Side-chain changes in a minibinder against a beta-lactamase superfamily protein

The target was a beta-lactamase superfamily domain-containing protein from Actinomycetes.

Target sequence: MTPVEISLVGGPTAVLRYAGLTWLTDPTFDQPGVYGNLEKTAGPAFGPEHIGHVHVVLLSHDQHEDNLDRSGRAALAEAGHVLSTPSAADRIPGVTGLKP

Starting binder sequence: QRIKYYGQDLNYKELLELYKLAIKIAYEAREKYPELKDEGYFMPFIAHAIYFVFRYALRGKTSEKDIKKAVEEAYEFMEREYGQ

Here is the predicted structure of the unmutated complex.
């Protein structure tokens, strides 16, 4: 069994390599600045162009800028699949809401 | 590289080590919660664990006990949002 390999983009945004797939958590790629009550003082360690094809985005929820920003929303459109909560799927077209 | 939130600076290298610990704890949880052996459920669990750990770290909660608690909260969140 091959363990999950992780690379940190920044904050909650990580690239996971597992099962021959590339998974992206909670995508944020915007530059430093103020986003709601968050002050981001460093940009991402690498941009989406350096990740290659993302097979699955794992979006923990859709209502905060610390785990989904403007460039992150653009990354959802480019992924093979986007998995999130049922409520996020109701708000974002193309998102698969996970169910038991 | 750092993200500042309410005066807390996060070092990317330190944060990555916390996420690796969270992943280890998530794998251990598969022995306790059989549904976590399904990759379609386990990978979302890892993502939630990472997010909860991130939020804990922003509040200065970075001990092993804190990370374990964050991962347990992630599991409880998933049970409410996706669970039976």
């Amino acid at each position: 069994m091959t363990p999950v390999e992780i690379s940190l983009v920044g904050g909650p945004t990580a690239v996971l390599r597992y099962a021959g797939l590339t998974w992206l958590t909670d995508p944020t790629f915007d530059q430093p600045g103020v986003y709601g009550n968050l002050e981001k003082t460093a940009g991402p360690a690498f941009g989406p162009e350096h990740i290659g094809h993302v097979h699955v985005v794992l979006l923990s929820h859709d209502q905060h800028e610390d785990n989904l920003d403007r460039s992150g929303r653009a990354a959802l459109a480019e992924a093979g699949h986007v998995l999130s909560t049922p409520s996020a799927a109701d708000r974002i077209p193309g998102v698969t809401g996970l169910k038991p | 590289q750092r993200i500042k939130y309410y005066g807390q600076d996060l070092n990317y290298k330190e944060l990555l080590e916390l996420y690796k610990l969270a992943i280890k704890i998530a794998y251990e949880a598969r022995e306790k919660y059989p549904e976590l052996k399904d990759e379609g459920y386990f990978m979302p669990f890892i993502a939630h664990a990472i997010y909860f750990v991130f939020r804990y770290a922003l509040r200065g909660k970075t001990s092993e006990k804190d990370i374990k608690k964050a991962v347990e909260e992630a599991y409880e969140f998933m049970e409410r949002e996706y669970g039976q």

All structures and binding effects described here were computational predictions, not measurements.

The first candidate carried L16F, in the binder's first helix, where Leu16 rested against the target's Ile6 and Leu8. For this variant, the interface was predicted to bind worse. Phe16 reached the same residues, but the binder's Tyr12, Lys20 and Ile23 lost contact with the target's Gly10, Ile6 and Val4, respectively. The bulkier ring probably held the helix slightly away from the target.

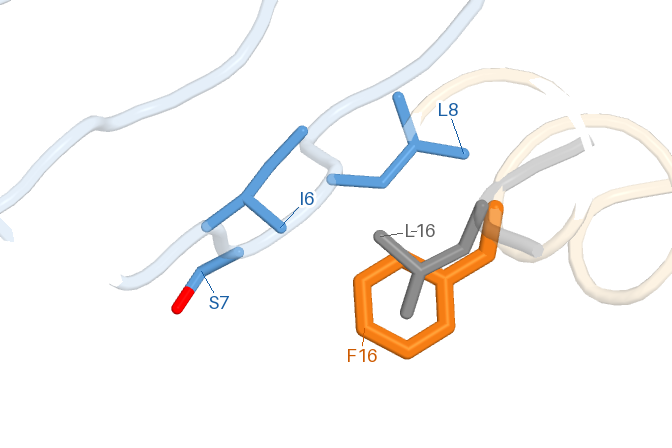
L16F beside the target's Ile6, Ser7 and Leu8, with the old side chain in gray, the new one in orange and target residues in blue. Here and below, any dashes link polar atoms that lie close in one sampled model; some don't hold up in repeat predictions, and the text doesn't count them.

P44S replaced a second-helix proline that lay against the target's Leu58 and Leu98. With this change, modelled binding got better, and the candidate became the best design so far. Ser44 only grazed the target's Leu58, Leu83 and Leu98, while the binder's Tyr41 gained contact with the target's Pro100. Removing the rigid proline may have let the helix settle more favorably.

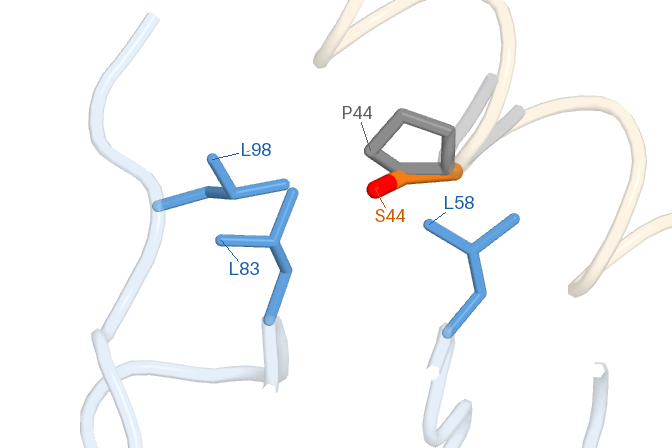
P44S with the target's Leu58, Leu83 and Leu98.

F54I altered a second-helix ring that covered the target's Gly11, Pro12 and Asp66. Carrying it, the binder was expected to attach about as firmly as the best design so far, and the change was not kept. Ile54 merely brushed Gly11 and Pro12, suggesting that a smaller hydrophobic group sufficed.

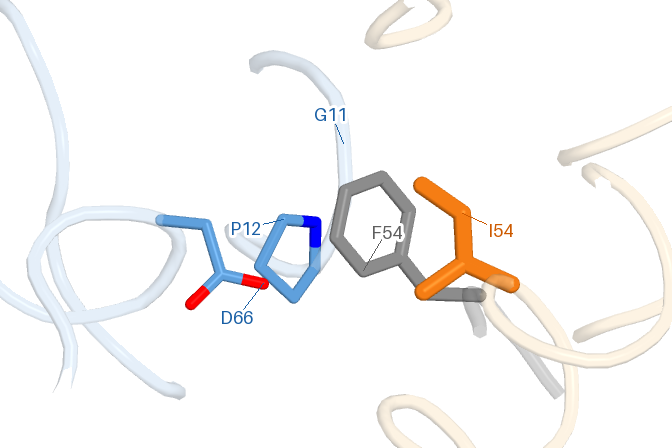
F54I with the target's Gly11, Pro12 and Asp66.

The next candidate combined I3V, L15A, Y19F and K20Y. The binder's Ile3 touched the target's Leu38 and made backbone hydrogen bonds with Asn37 and Glu39. In the first helix, Leu15 met the target's Leu8, Lys20 met Ile6, and Tyr19 touched Ile6, Leu8 and Gly11, hydrogen-bonding to the Gly11 backbone. Predicted binding was far weaker than that of the best design so far, and no reliable arrangement of the complex emerged. Lost hydrophobic bulk and the missing hydroxyl were plausible causes, but no single change could be blamed.

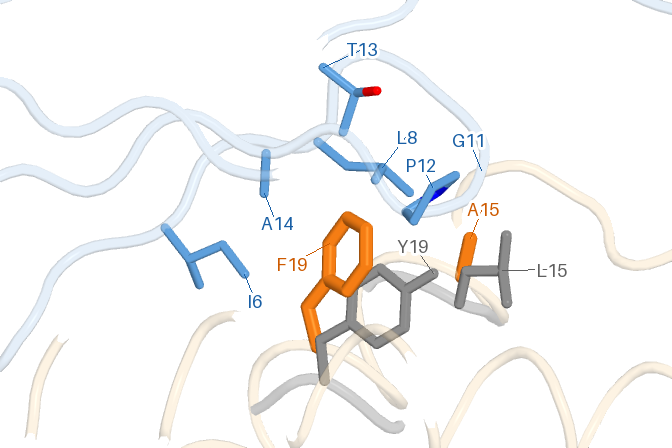
Y19F and L15A, laid onto the earlier design's pose, with the target's Ile6, Leu8 and Gly11 to Ala14.

F54M returned to the ring covering the target's Gly11, Pro12 and Asp66. When it was introduced, computed binding stayed about the same, and Phe54 was retained. Met54 lay against Gly11 and Pro12, and the binder's Tyr5 also reached Pro12. A flexible nonpolar chain apparently served as well as the ring.

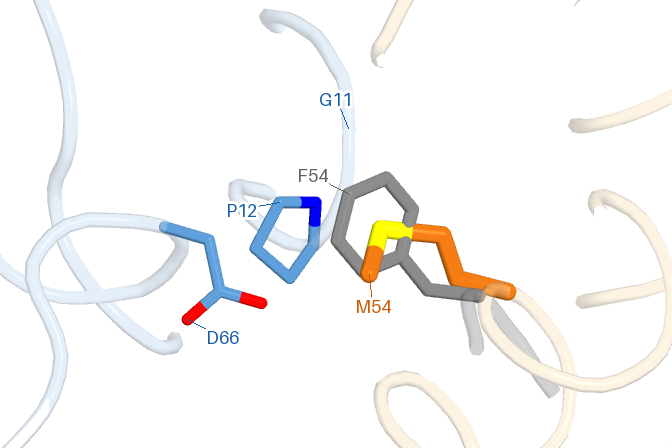
F54M with the target's Gly11, Pro12 and Asp66.

I3F enlarged the binder loop residue that touched the target's Leu38 and hydrogen-bonded to Asn37 and Glu39. For this variant, the interface was predicted to bind much as before, so Ile3 stayed. Phe3 kept those bonds and lay against both Asn37 and Leu38, and the binder's Leu58 also reached Leu38. Because the bonds joined backbone to backbone, side-chain identity probably mattered little.

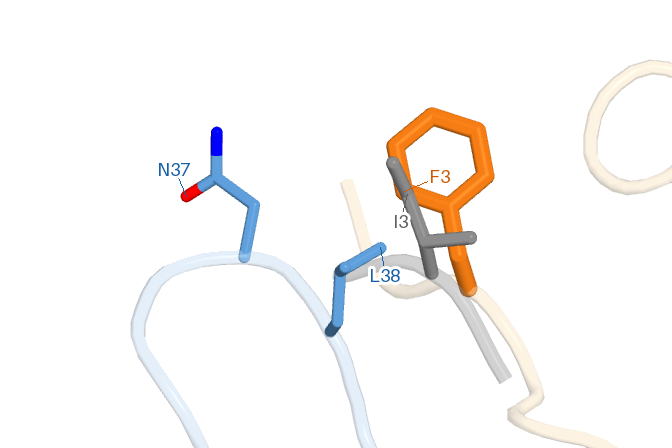
I3F with the target's Asn37 and Leu38.

Y19Q replaced the tyrosine that touched the target's Ile6, Leu8 and Gly11 and hydrogen-bonded to the Gly11 backbone. Here, modelled binding stayed roughly where it was, and the change was not adopted. Gln19 gave up the ring's packing but preserved the hydrogen bond, suggesting that a donor mattered more than an aromatic surface.

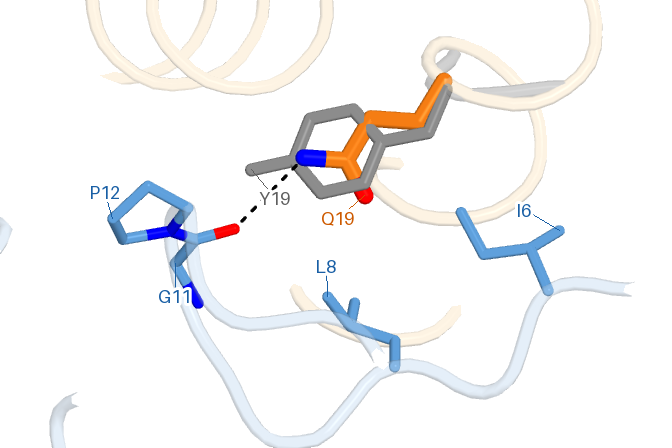
Y19Q with the target's Ile6, Leu8, Gly11 and Pro12.

Q8K, L15P, L16Y and E81Q came together. The binder's Gln8 had no persistent contact, Leu15 met the target's Leu8, Leu16 met Ile6 and Leu8, and Glu81 skimmed Thr85, Pro86 and Ser87. Carrying these changes, the binder was expected to attach far less firmly. It sat differently, with Pro15 against the target's Tyr18, Lys8 grazing Ile6 and Ser7, and neither Tyr16 nor Gln81 steadily engaged. A helix-disrupting proline beside a bulky tyrosine may have spoiled the first helix's fit, although neither was tested alone.

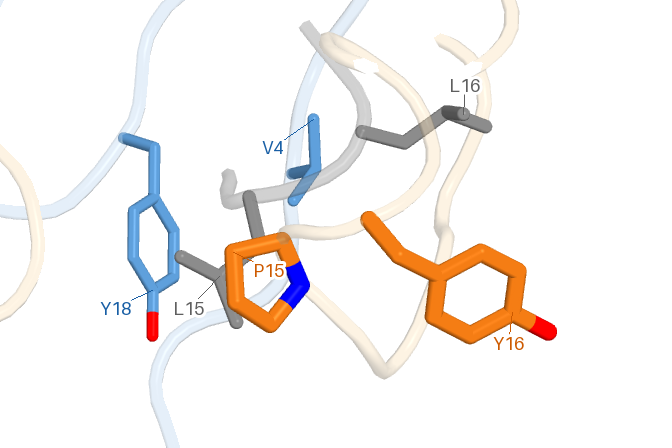
L15P and L16Y, with the old binder laid onto the new pose, beside the target's Val4 and Tyr18.

Another candidate combined Y27F, G40L, H48N and G83N. The binder's Tyr27 touched the target's Val4 and His48 touched Ser60, while Gly40 and Gly83 only just reached Leu98 and Pro100, respectively. Its predicted binding was stronger than that of the best design so far, which it replaced. Phe27 and Asn48 kept the same partners, Leu40 settled against the target's Trp23 and Leu83, and Asn83 lay against Pro100. Elsewhere, the binder's Tyr41 reached the target's Lys99, Phe77 reached His61, and Tyr82 hydrogen-bonded to the Leu59 backbone, although Glu39 lost its bond to Tyr18 and Met43 left Leu16. Covering hydrophobic surface with leucine was a plausible benefit, but the gain belonged to the set as a whole.

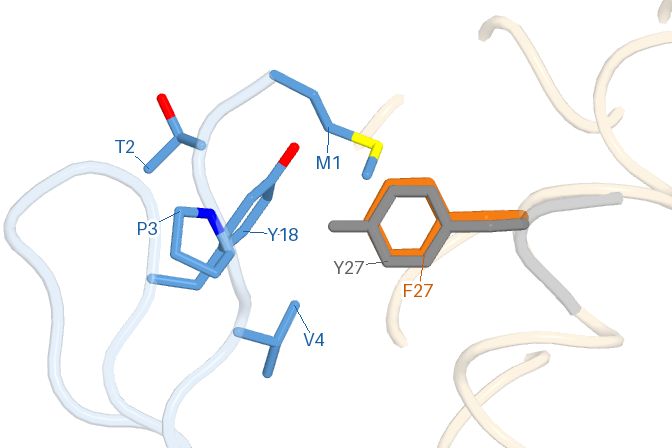
Y27F with the target's Met1 to Val4 and Tyr18.

F54Q put an amide in place of the ring over the target's Gly11, Pro12 and Asp66. When it was introduced, computed binding weakened greatly, and the binder could not be placed with confidence. Since isoleucine and methionine had been tolerated in the preceding design, this site probably needed nonpolar character more than a particular shape.

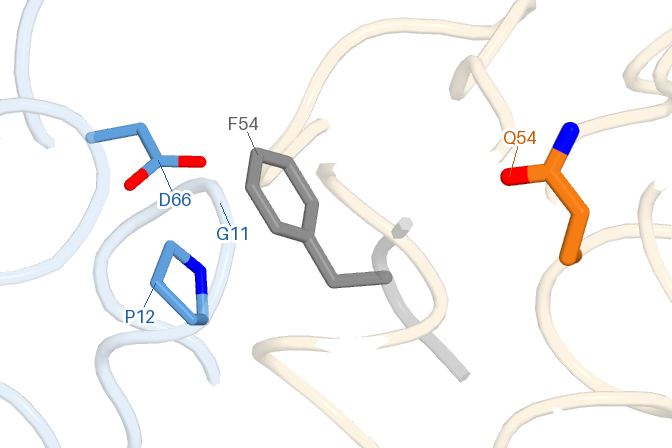
F54Q, laid onto the earlier design's pose, with the target's Gly11, Pro12 and Asp66.

E81Y changed a third-helix glutamate that lightly touched the target's Thr85 and Pro86. For this variant, the interface was predicted to bind far worse, with no dependable placement of the binder. The slight original contacts did not explain so large a loss, though the ring may have crowded the interface or the glutamate may have supported the binder's fold.

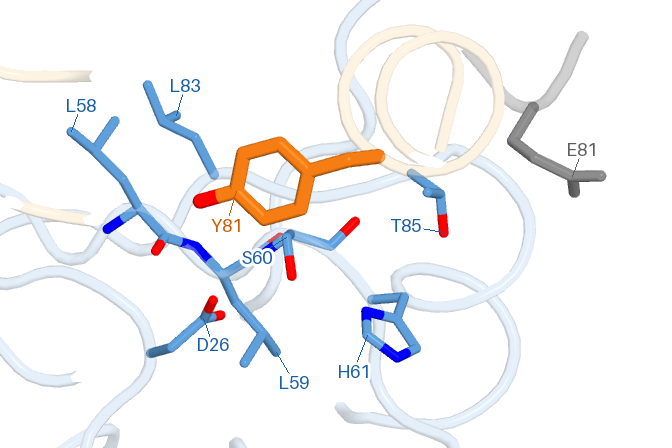
E81Y, laid onto the earlier design's pose, with target residues including Leu58 to His61, Leu83 and Thr85.

K4R, Y5M, A47L and Q84M followed together. The binder's Lys4 grazed the target's Glu39, Tyr5 lay along Leu38, Glu39 and Lys40, Ala47 faced Thr25 and Leu58, and Gln84 touched Pro86 and made a backbone hydrogen bond with Lys99. With these changes, modelled binding got worse. Arg4 formed a salt bridge with the target's Glu39, and Leu47 additionally reached Asp26, Leu59 and Ser60, but Met5 kept only Leu38 and Met84 disengaged. The binder's Glu39 regained its bond to Tyr18, whereas Phe77 left His61 and Tyr82 lost its bonds to the Leu59 and Ser60 backbone. The larger Leu47 may have displaced the third helix, though its effect was not isolated.

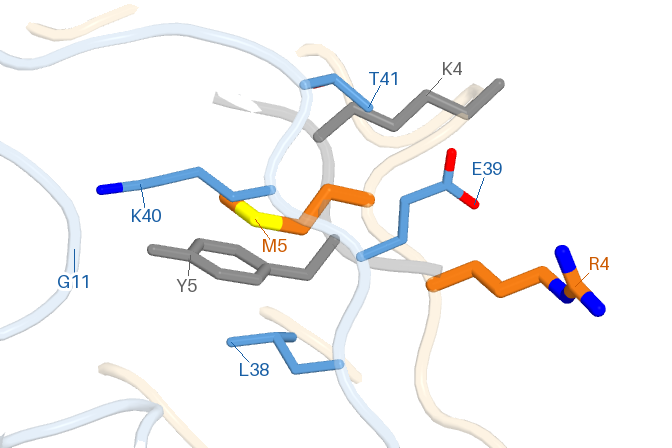
Y5M and K4R with the target's Gly11 and Leu38 to Thr41.

I23V shortened a first-helix residue touching the target's Val4 and Ile6. Carrying it, the binder was expected to attach with similar firmness, and Ile23 was kept. Val23 held both partners and reached Thr2, while the binder's Tyr19 and Lys20 lost contact with Ile6. These small shifts may have cancelled out.

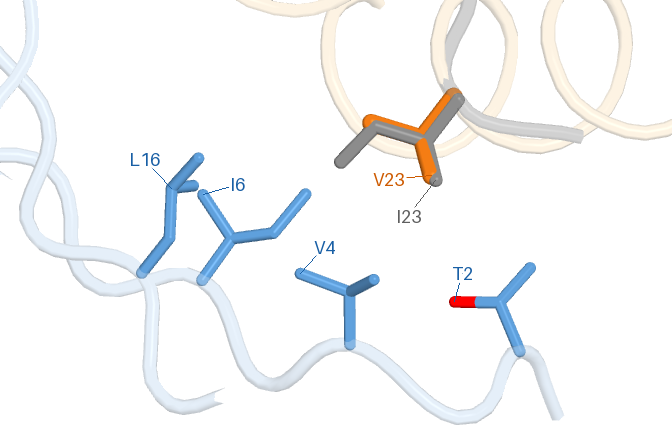
I23V with the target's Thr2, Val4, Ile6 and Leu16.

F77Y added a hydroxyl to the third-helix ring resting on the target's His61. Predicted binding was on par with that of the best design so far, which remained unchanged. Tyr77 only skimmed the target's Ser60, His61 and Thr85, and the binder's Leu15 left Gly11. The hydroxyl apparently found no useful partner.

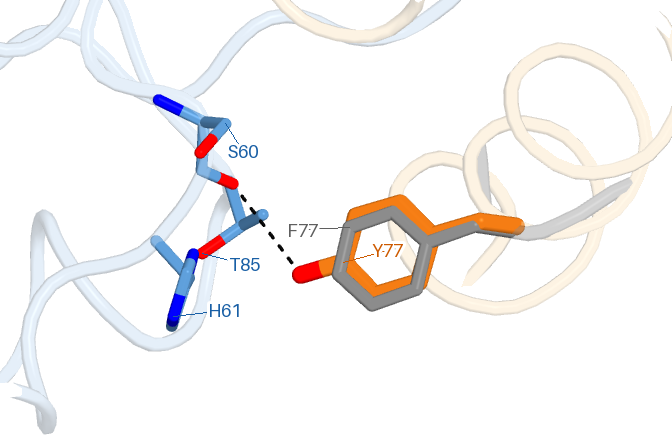
F77Y with the target's Ser60, His61 and Thr85.

Q1H, K4M, Y19F and F77I were made together. The binder's Gln1 had no lasting contact, Lys4 grazed the target's Glu39, Tyr19 touched Ile6 and Leu8 and hydrogen-bonded to the Gly11 backbone, and Phe77 met His61. When these were introduced, computed binding weakened sharply, and no trustworthy complex resulted. Both candidates containing Phe19, which cannot donate that bond, thus fared badly while Gln19 was tolerated. This implicated the hydrogen bond, but Y19F was never tested alone.

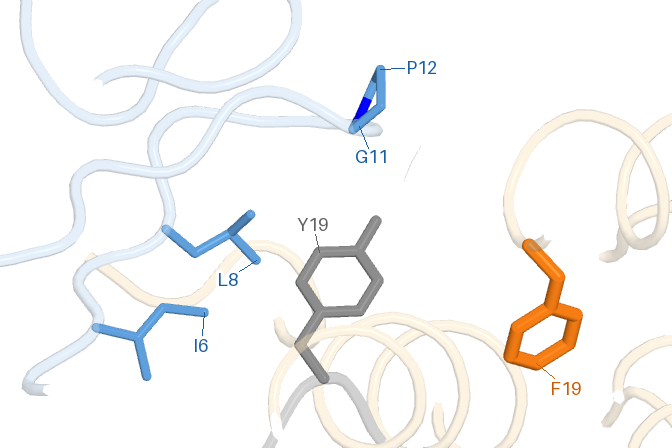
Y19F, laid onto the earlier design's pose, with the target's Ile6, Leu8, Gly11 and Pro12.

E39I replaced a second-helix glutamate that now only brushed the target's Tyr18. For this variant, the interface was predicted to bind about equally well, and the change was not retained. Ile39 lay against the target's Tyr18 and Trp23, and the binder's Met43 regained Leu16, but Tyr41 lost Lys99. The added hydrophobic contact seemed to bring no net benefit.

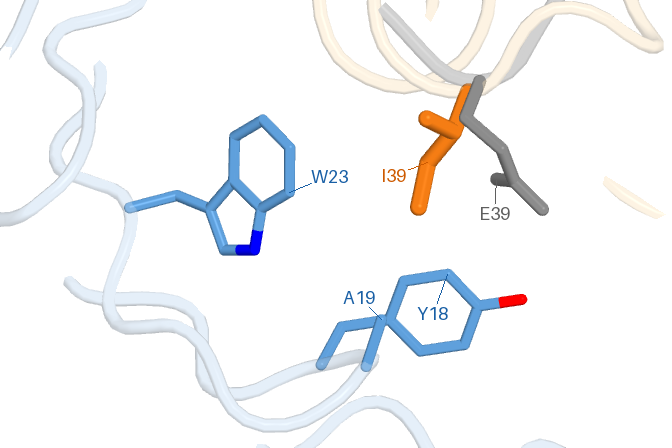
E39I with the target's Tyr18, Ala19 and Trp23.

The best design overall carried Y27F, G40L, P44S, H48N and G83N. It had a confidently modelled interface and was predicted to bind far better than the starting binder.

Final binder sequence: QRIKYYGQDLNYKELLELYKLAIKIAFEAREKYPELKDELYFMSFIANAIYFVFRYALRGKTSEKDIKKAVEEAYEFMEREYNQ

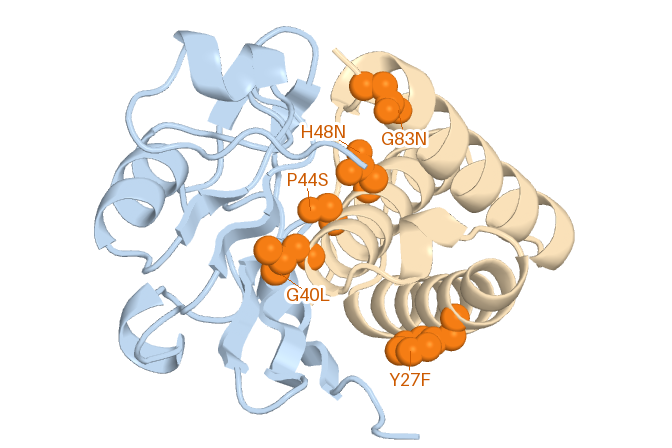
The final complex, with the target in pale blue, the binder in pale orange and side chains differing from the start as orange spheres.

The predictions favored moderately sized hydrophobic residues at binder positions 15, 16 and 23, along the target's Val4, Ile6 and Leu8. They also favored a nonpolar residue at 54, over Gly11 and Pro12, and apparently a hydrogen-bond donor at 19 for the Gly11 backbone. Serine was preferred to proline at 44. Leu40, against the target's Trp23 and Leu83, was favored as part of a set with Phe27, Asn48 and Asn83.

Other parts of the modelled interface were never varied. These included hydrogen bonds from the binder's Tyr12 to the target's Gly43 backbone, Tyr51 to Asp66, and Tyr82 to the Leu59 and Ser60 backbone, along with the salt bridge from Arg55 to Asp66 and the nonpolar contacts of Met43 and Ile50. Binder positions 3, 23, 39 and 77 tolerated the single changes tried, without gain. The predictions argued against phenylalanine at 16, glutamine at 54 and tyrosine at 81 and, less certainly because they came with other changes, against proline at 15, phenylalanine at 19 and leucine at 47.